# A nanobody against a fibronectin type-III domain

The nanobody covers a stretch of β-strands and adjoining loops, where exposed aliphatic side chains lie among polar and charged ones. This surface belongs to a fibronectin type-III domain-containing protein from the Bacteroidota/Chlorobiota group.

Target sequence: MKSMPVTNVSVTRGDENGEINITWDSLRHAELYVIQYGTGSRGDQKEDVSWKVADIINESNYTIKGLKKSKTYLFRVAAVTAKKQGPWSKTVKKSIDNN

Starting nanobody: QVQLQESGGGLVQAGGSLRLSCAASGGTFSSNFLAWFRQAPGKAREFAAGISLNYGRTDYEDSVKGRFTISRDNAKNTMYLQMNSLKPEDTAVYYCAAVGYDSALVDDPTAFKRYWGKGTQVTVSS

Folding the sequences together gives this model.
């Protein structure tokens, strides 16, 4: 069976400043998910993104904290089985509000 | 090269308890998702318990929730699995796993690293 990308990645504003909630549809055979975020050179160019790992977890939701105000971040998720990481999801963009 | 060594397995009566330990050498656990997987005879290896990189979030497979407790001691570079109220169906080889990400290579697919211990046998008799 080919590994499938995670779908329906959704990023919304979290409860506190600098937080975002990220959710996605679970995959039947995924045991873990790796969540990455980053910025492009001046915003959202995905080939220049310096990706950082937010976490590795076994559920289909996560809250990323400590993001800087007035910055645009890119997010992606990959499913992980016991043996390998699957393909990255589509990249999702979210700008962090100035409140 | 991170190397993982499990200990604490053995034979125990149903209803009993065991505490598994996983010590790391050749690297540290502090930047890793840590997990215990188990493999019963004739079955695929399955996730049992995990503890995340951030905030100490713990996650458990449904059949062990409430009976197993995962913890980590970053100063001792060690992870633990406290197993209470053991049942015969918990009989398996238990594998320590560390899943890390090389922060210097965050945009490289090979930055995702997975390390396994050799496993420790847990046998629960009725």
């Amino acid at each position: 069976m080919k590994s499938m990308p995670v779908t329906n990645v959704s990023v919304t504003r979290g409860d506190e400043n600098g937080e975002i909630n990220i959710t996605w549809d679970s995959l039947r055979h995924a045991e873990l998910y790796v969540i990455q975020y980053g910025t492009g050179s001046r915003g959202d160019q995905k080939e220049d993104v310096s990706w950082k790992v937010a976490d590795i977890i076994n559920e289909s939701n996560y809250t990323i904290k400590g993001l800087k105000k007035s910055k645009t971040y890119l997010f992606r998720v990959a499913a992980v089985t016991a043996k390998k990481q699957g393909p990255w999801s589509k990249t999702v963009k979210k700008s962090i509000d100035n409140n | 090269q991170v190397q993982l060594q499990e200990s604490g397995g053995g034979l125990v009566q149903a209803g009993g308890s065991l505490r598994l330990s996983c010590a790391a050498s050749g690297g540290t656990f502090s930047s890793n998702f840590l997990a215990w997987f188990r493999q019963a005879p004739g079955k695929a290896r399955e996730f049992a318990a995990g503890i995340s990189l951030n905030y100490g979030r713990t996650d458990y497979e449904d059949s062990v929730k409430g009976r197993f407790t995962i913890s980590r001691d970053n100063a001792k570079n060690t992870m633990y699995l406290q197993m209470n109220s053991l049942k015969p169906e918990d009989t398996a080889v238990y594998y320590c796993a560390a899943v890390g990400y090389d922060s210097a290579l965050v945009d490289d697919p090979t930055a995702f690293k997975r390390y396994w211990g050799k496993g420790t046998q847990v046998t629960v008799s009725s």

Every structure and binding outcome here is computed, and none comes from experiment. Residues are numbered sequentially along each chain, not by an antibody scheme. Each mutant is made from the best design so far, the incumbent, and its mutations are carried forward only if it improves on that design.

## 1. Arg114Tyr

Binder Arg114, in CDR3, hydrogen-bonds to the backbone of target Thr81 and Ala82. With Arg114Tyr installed, the nanobody is predicted to be an inferior binder. The model cannot place the mutant reliably, so loss of those bonds is only a possible cause.

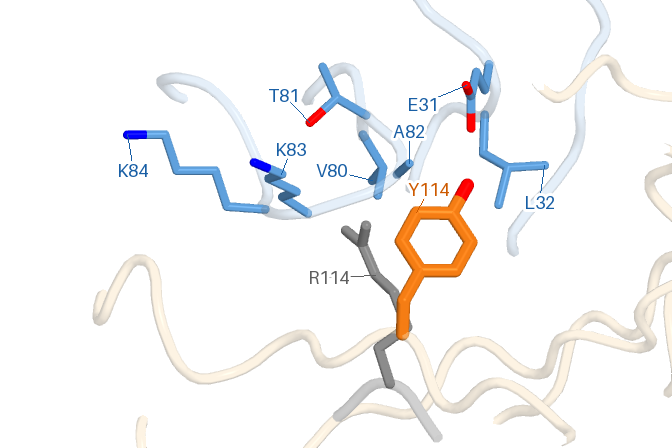
Arg114Tyr near target Thr81, Ala82 and Lys83, with the old side chain gray, the new one orange and target residues blue. In every panel, a dashed line is a polar contact in that particular model; the description keeps to bonds found in a majority of the models.

## 2. Arg57Tyr

In CDR2, Arg57 lies against target Ile57 and forms a salt bridge with target Glu59. The Arg57Tyr change seems to hurt predicted binding. No dependable arrangement of the complex emerges, which leaves the cause unresolved.

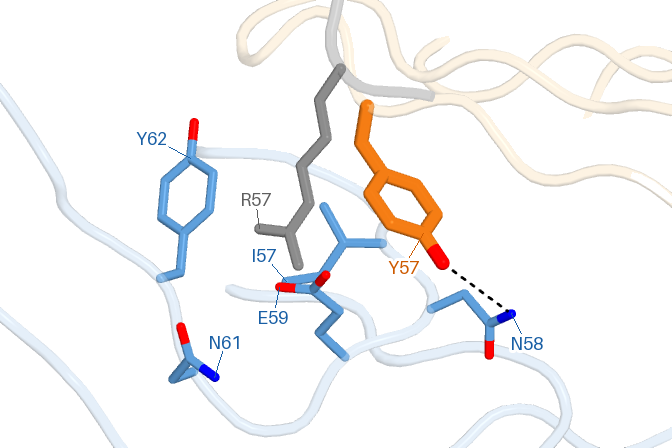
Arg57Tyr beside target Ile57, Glu59 and Tyr62.

## 3. Asp59Tyr/Phe112Leu

Asp59 of CDR2 touches target Asn58 and sits near the like charge of target Glu59, while Phe112 of CDR3 rests on target Val80 and Gln85. The Asp59Tyr/Phe112Leu mutant is expected to bind far better and becomes the incumbent.

Tyr59 contacts both Asn58 and Glu59, and Leu112 keeps the phenylalanine's partners. Elsewhere, binder Leu53 settles against target Asp55 and Ile56. Relief of charge repulsion is a plausible reason, but this pair alone cannot apportion the credit.

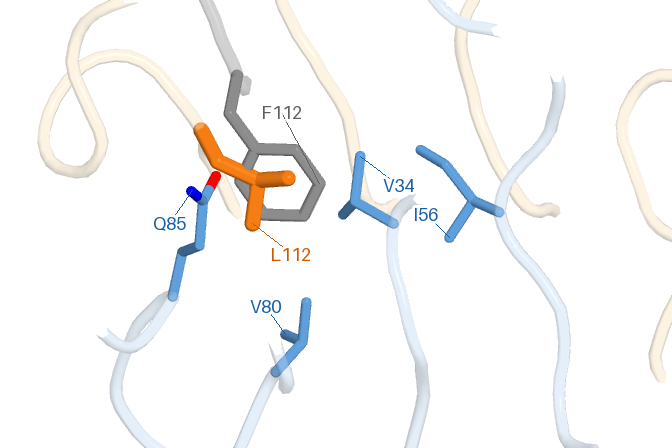
Phe112Leu among target Val34, Ile56, Val80 and Gln85.

## 4. Pro109Ala

Pro109 of CDR3 leans on target Gln85. In silico, Pro109Ala should leave affinity about unchanged, so proline stays. Alanine has no lasting partner, and the loop trades backbone hydrogen bonds with target Gln36 and Trp88 for one with Val53 and a salt bridge to Arg76. These exchanges may cancel.

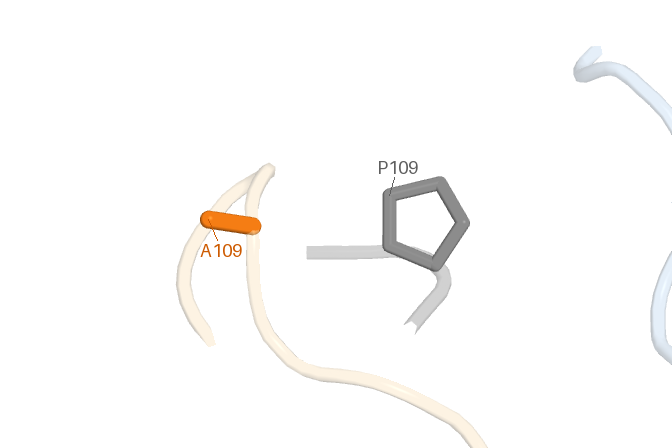
Pro109Ala, with the old binder superimposed on the new pose and no target residue near enough to draw.

## 5. Phe33Tyr

Phe33 of CDR1 covers target Leu32, Ile56 and Ile57. Computationally, the binder carrying Phe33Tyr compares favorably with the incumbent and replaces it. The ring still meets Leu32 and Ile56, while binder Tyr59 takes over the contact with Ile57. The added hydroxyl shows no hydrogen bond at this stage, so the contacts do not readily explain the gain.

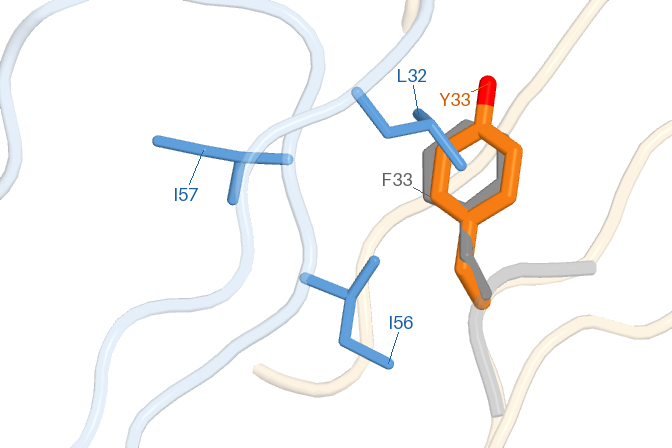
Phe33Tyr against target Leu32, Ile56 and Ile57.

## 6. Arg114Tyr

Binder Arg114 now forms a salt bridge with target Glu31 and touches Ala82, hydrogen-bonding to its backbone. When Arg114Tyr is modeled on this background, the complex is stabilized, and the mutation is kept.

Tyr114 hydrogen-bonds to Glu31 and lies against target Val80 and Lys83, and the binder's framework residues Phe37 and Trp116 also reach that lysine. Aromatic rings suit its long aliphatic stem. Since the same mutation hurts in mutant 1, the intervening changes presumably position the binder to use the ring.

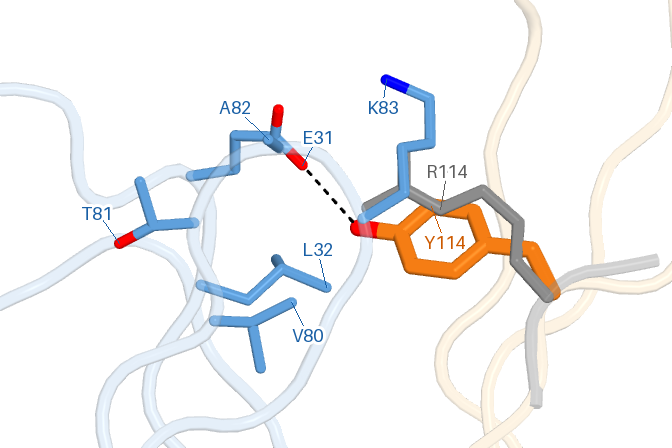
Arg114Tyr among target Glu31, Val80, Ala82 and Lys83.

## 7. Tyr33Arg/Leu112Val

Binder Tyr33 contacts target Leu32, Ile56 and Asn58, now with a hydrogen bond to the last. Binder Leu112 touches target Val34, Val80 and Gln85. With Tyr33Arg/Leu112Val installed, the nanobody is predicted to be a far inferior binder.

Arg33 retains Leu32, Ile56 and the hydrogen bond, but Val112 falls short of Val34. A charge laid on nonpolar side chains and thinner packing may both contribute.

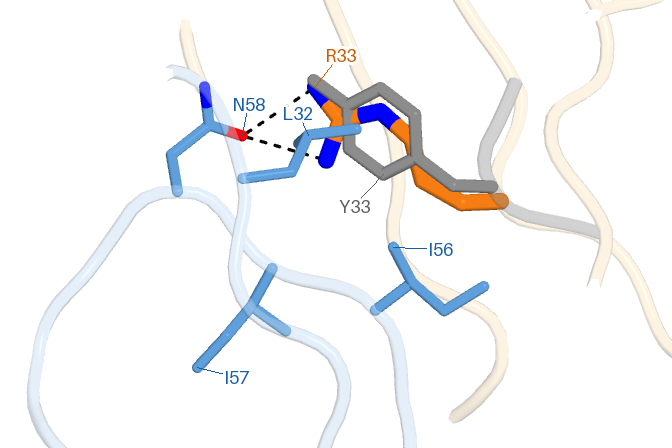
Tyr33Arg beside target Leu32, Ile56 and Asn58.

## 8. Tyr59Val

Binder Tyr59 spans target Ile57, Asn58 and Glu59. The Tyr59Val change seems to do little to predicted binding, and tyrosine remains. Valine touches only Asn58, which suggests that the ring's wider contacts are dispensable.

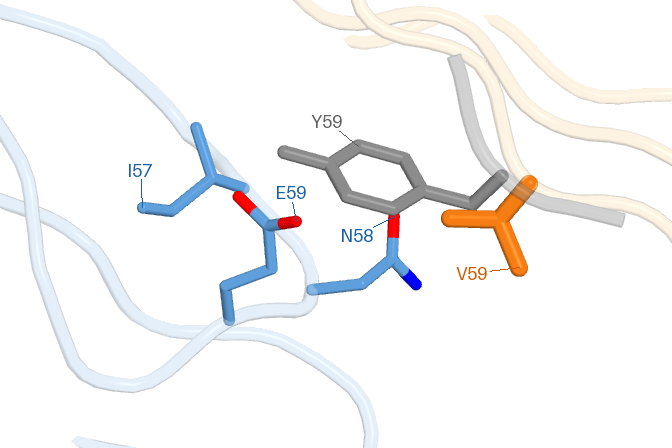
Tyr59Val next to target Ile57, Asn58 and Glu59.

## 9. Leu112Val

Binder Leu112, seated on target Val34, Val80 and Gln85, is now shortened on its own. The Leu112Val mutant is expected to bind worse and is dropped. Contact with Val34 disappears, as do binder hydrogen bonds to target Gln85 and Gln36, so leucine's reach probably helps seat CDR3. The penalty is smaller than in mutant 7, implying that Arg33 adds harm there.

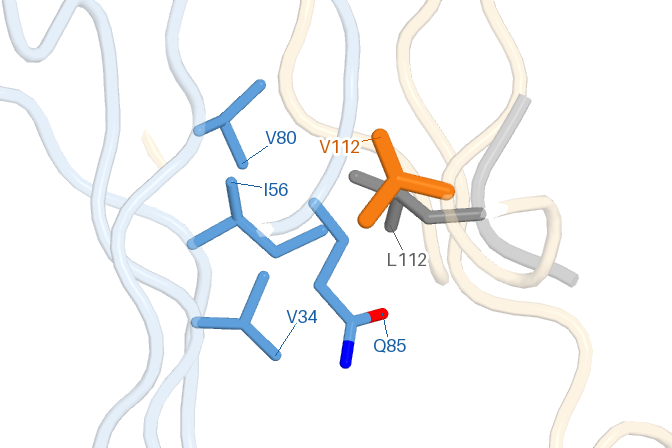
Leu112Val among target Val34, Val80 and Gln85.

## 10. Tyr59Asp

This mutation restores the starting aspartate where binder Tyr59 lies along target Ile57, Asn58 and Glu59. In silico, Tyr59Asp should lower affinity sharply. Asp59 hydrogen-bonds to the backbone of Asn58 but again brings a carboxylate close to Glu59, and binder Leu53 loses target Ile56. Because valine is tolerated here, repulsion is a likelier cause than the missing ring.

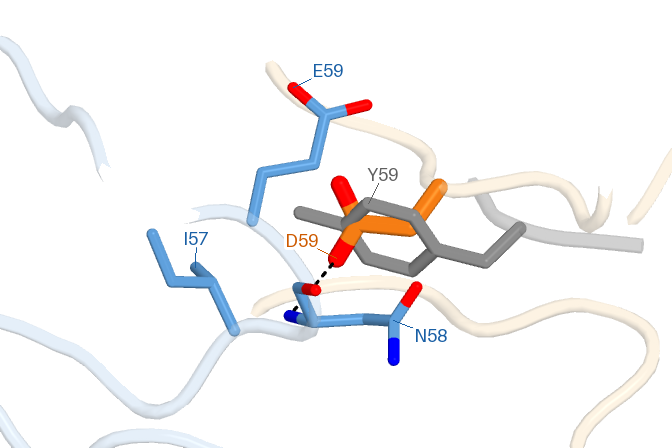
Tyr59Asp facing target Ile57, Asn58 and Glu59.

## 11. Leu112Phe/Tyr114Ser

Binder Leu112 contacts target Val34, Val80 and Gln85, and nearby Tyr114 engages target Glu31, Val80 and Lys83. Computationally, the binder carrying Leu112Phe/Tyr114Ser compares very unfavorably with the incumbent.

Phe112 misses Val34 despite its size, Ser114 makes no persistent contact, and binder Phe37 leaves Lys83. Serine is probably too short to replace the ring, although the two mutations' effects cannot be separated.

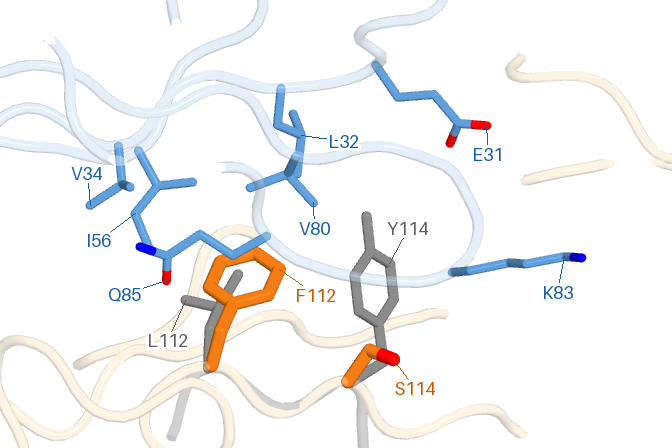
Leu112Phe/Tyr114Ser with target Glu31, Val34, Val80, Lys83 and Gln85.

## 12. Tyr33Thr/Tyr59Thr

Both binder tyrosines touch target Asn58, with Tyr33 also covering Leu32 and Ile56, and Tyr59 covering Ile57 and Glu59. When Tyr33Thr/Tyr59Thr is modeled, the complex is greatly destabilized.

Thr33 keeps Ile56 and bonds to its backbone but gives up Leu32 and Asn58, while Thr59 loses Ile57. The tolerance for similarly sized valine at 59 points toward position 33, though neither threonine is tested alone.

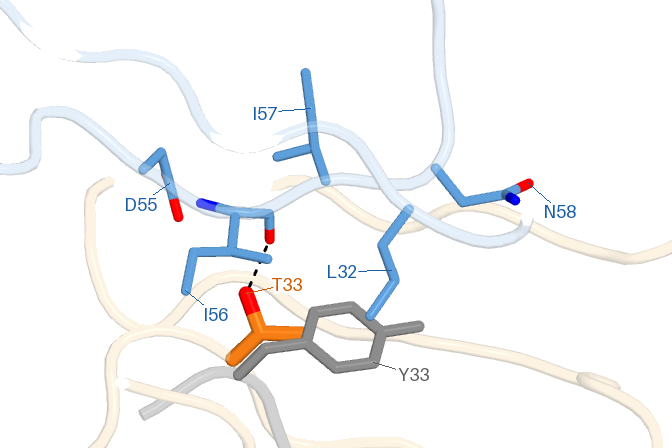
Tyr33Thr near target Leu32, Ile56 and Asn58.

## 13. Ser52Tyr/Leu53Tyr

In CDR2, Ser52 only grazes target Asp55, Ile56 and Ile57. Its neighbor Leu53 rests on the first two and makes a backbone hydrogen bond to Asp55. With Ser52Tyr/Leu53Tyr installed, the nanobody is predicted to be a much poorer binder. Its placement is too uncertain to assign contacts, but two bulky rings may crowd a loop that runs close to the target strand.

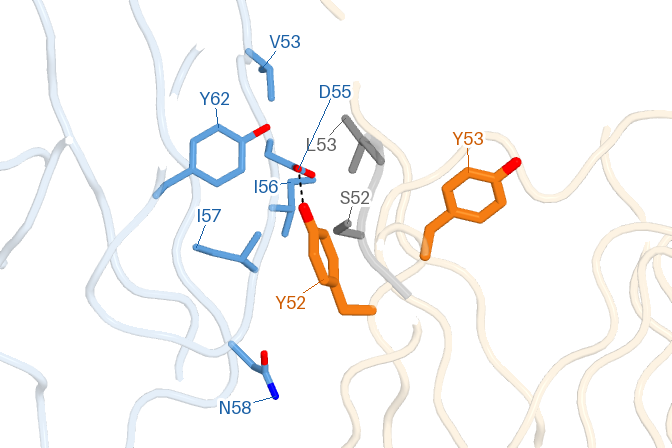
Ser52Tyr/Leu53Tyr alongside target Asp55, Ile56 and Ile57.

## 14. Leu53Trp/Tyr101Trp

Binder Leu53 lies on target Asp55 and Ile56, while Tyr101 of CDR3 covers target Val34 and Val53 and hydrogen-bonds to Gln85. The Leu53Trp/Tyr101Trp change seems to hurt predicted binding badly.

Trp53 keeps the backbone bond to Asp55 but exchanges Ile56 for target Ala54. Trp101 holds both valines and reaches Ile56, without bonding to Gln85. The larger rings may fit this patch poorly, and either could be responsible.

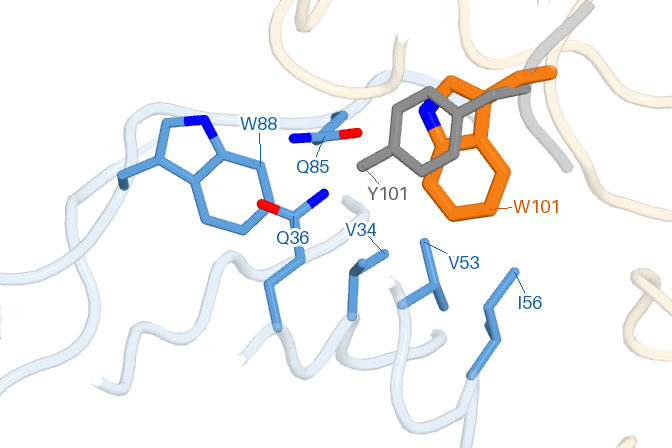
Tyr101Trp among target Val34, Val53, Ile56 and Gln85.

## 15. Tyr114Ile

Binder Tyr114 combines a hydrogen bond to target Glu31 with packing against Val80 and Lys83. The Tyr114Ile mutant is expected to bind worse and is set aside. Isoleucine keeps only Lys83, suggesting that nonpolar bulk cannot replace tyrosine's reach and polar tip.

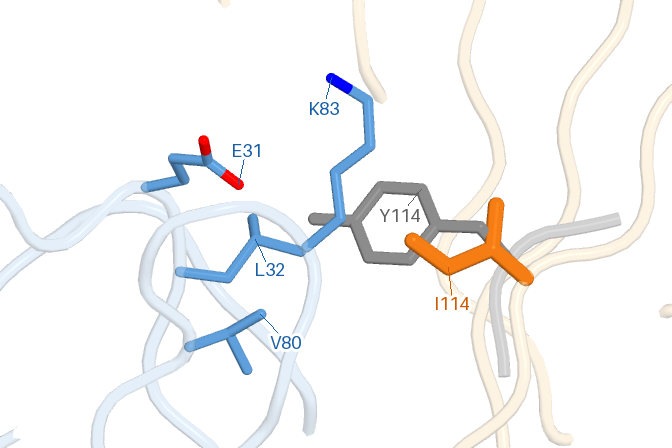
Tyr114Ile beside target Glu31, Val80 and Lys83.

## 16. Asn54His

Asn54 of CDR2 hydrogen-bonds to the backbone of target Ala54 and, through its own backbone, to Asp55. In silico, Asn54His should not appreciably alter affinity, and it is not adopted. Histidine preserves both bonds, which probably matter more than its added packing against Asp55.

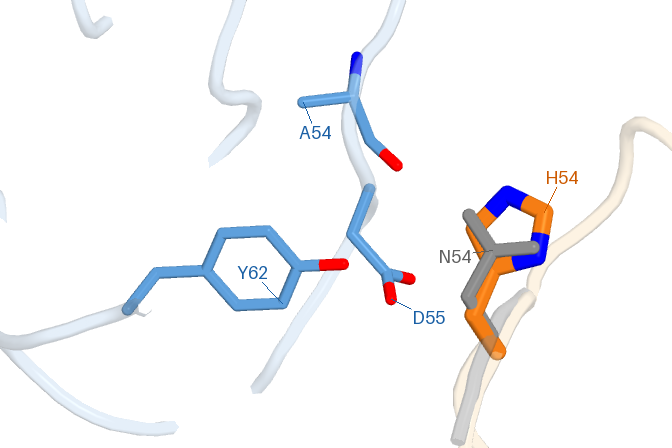
Asn54His near target Ala54, Asp55 and Tyr62.

## 17. Arg57Asn

Binder Arg57 pairs with target Glu59, bonds to the backbone of Asn61 and lies against Tyr62. Computationally, the binder carrying Arg57Asn binds comparably to the incumbent, which stands. Asparagine merely brushes Tyr62, so the contacts do not explain the tie. The salt bridge may be worth little, making its loss a doubtful explanation for mutant 2.

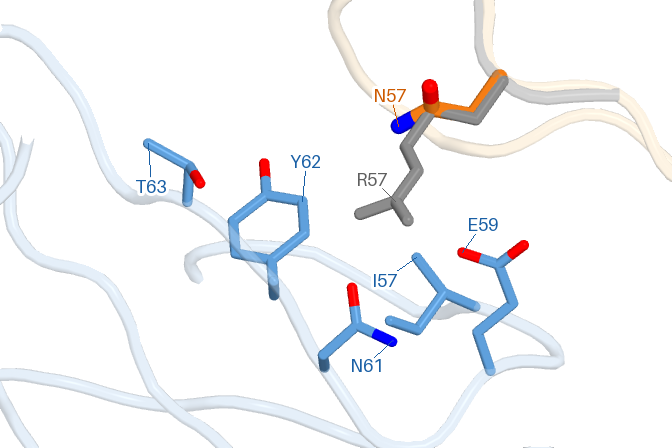
Arg57Asn next to target Glu59, Asn61 and Tyr62.

## 18. Tyr33Trp

Binder Tyr33 covers target Leu32 and Ile56 and hydrogen-bonds to Asn58. When Tyr33Trp is modeled, the complex is destabilized. Tryptophan keeps the two nonpolar partners but loses Asn58 entirely. Like phenylalanine, it lacks the hydroxyl that may give tyrosine its advantage.

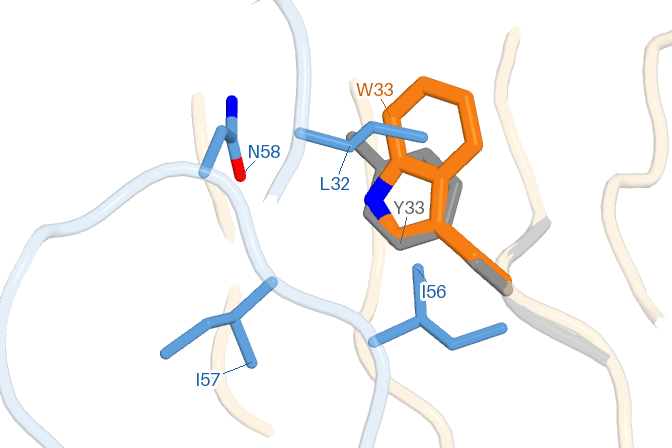
Tyr33Trp with target Leu32, Ile56 and Asn58.

## What the target asks of a binder

The best design is mutant 6, which carries Phe33Tyr/Asp59Tyr/Phe112Leu/Arg114Tyr. Its interface is modeled with confidence, and it is predicted to bind far better than the starting nanobody.

Final sequence: QVQLQESGGGLVQAGGSLRLSCAASGGTFSSNYLAWFRQAPGKAREFAAGISLNYGRTYYEDSVKGRFTISRDNAKNTMYLQMNSLKPEDTAVYYCAAVGYDSALVDDPTALKYYWGKGTQVTVSS

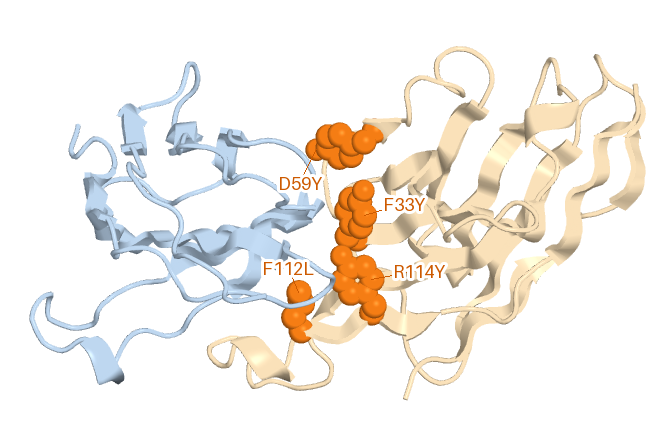
The final complex, with the target pale blue, the binder pale orange and side chains that differ from the start as orange spheres.

The predictions favor well-fitted side chains on the target's aliphatic patch, with hydrogen bonds at its rim. Binder position 33 does best with tyrosine, covering target Leu32 and Ile56 and reaching Asn58. Position 112 prefers leucine, which reaches target Val34, to valine. Once the other three mutations are present, position 114 favors tyrosine between target Glu31, Val80 and Lys83. Position 59 does well with uncharged tyrosine or valine. Binder Leu53 and Tyr101 are best retained, though neither is tested alone, whereas positions 54, 57 and 109 each tolerate a substitution.

The predictions argue against an acid near target Glu59, smaller side chains at binder positions 112 and 114, arginine or tryptophan at 33, and paired enlargements at 52 and 53 or at 53 and 101.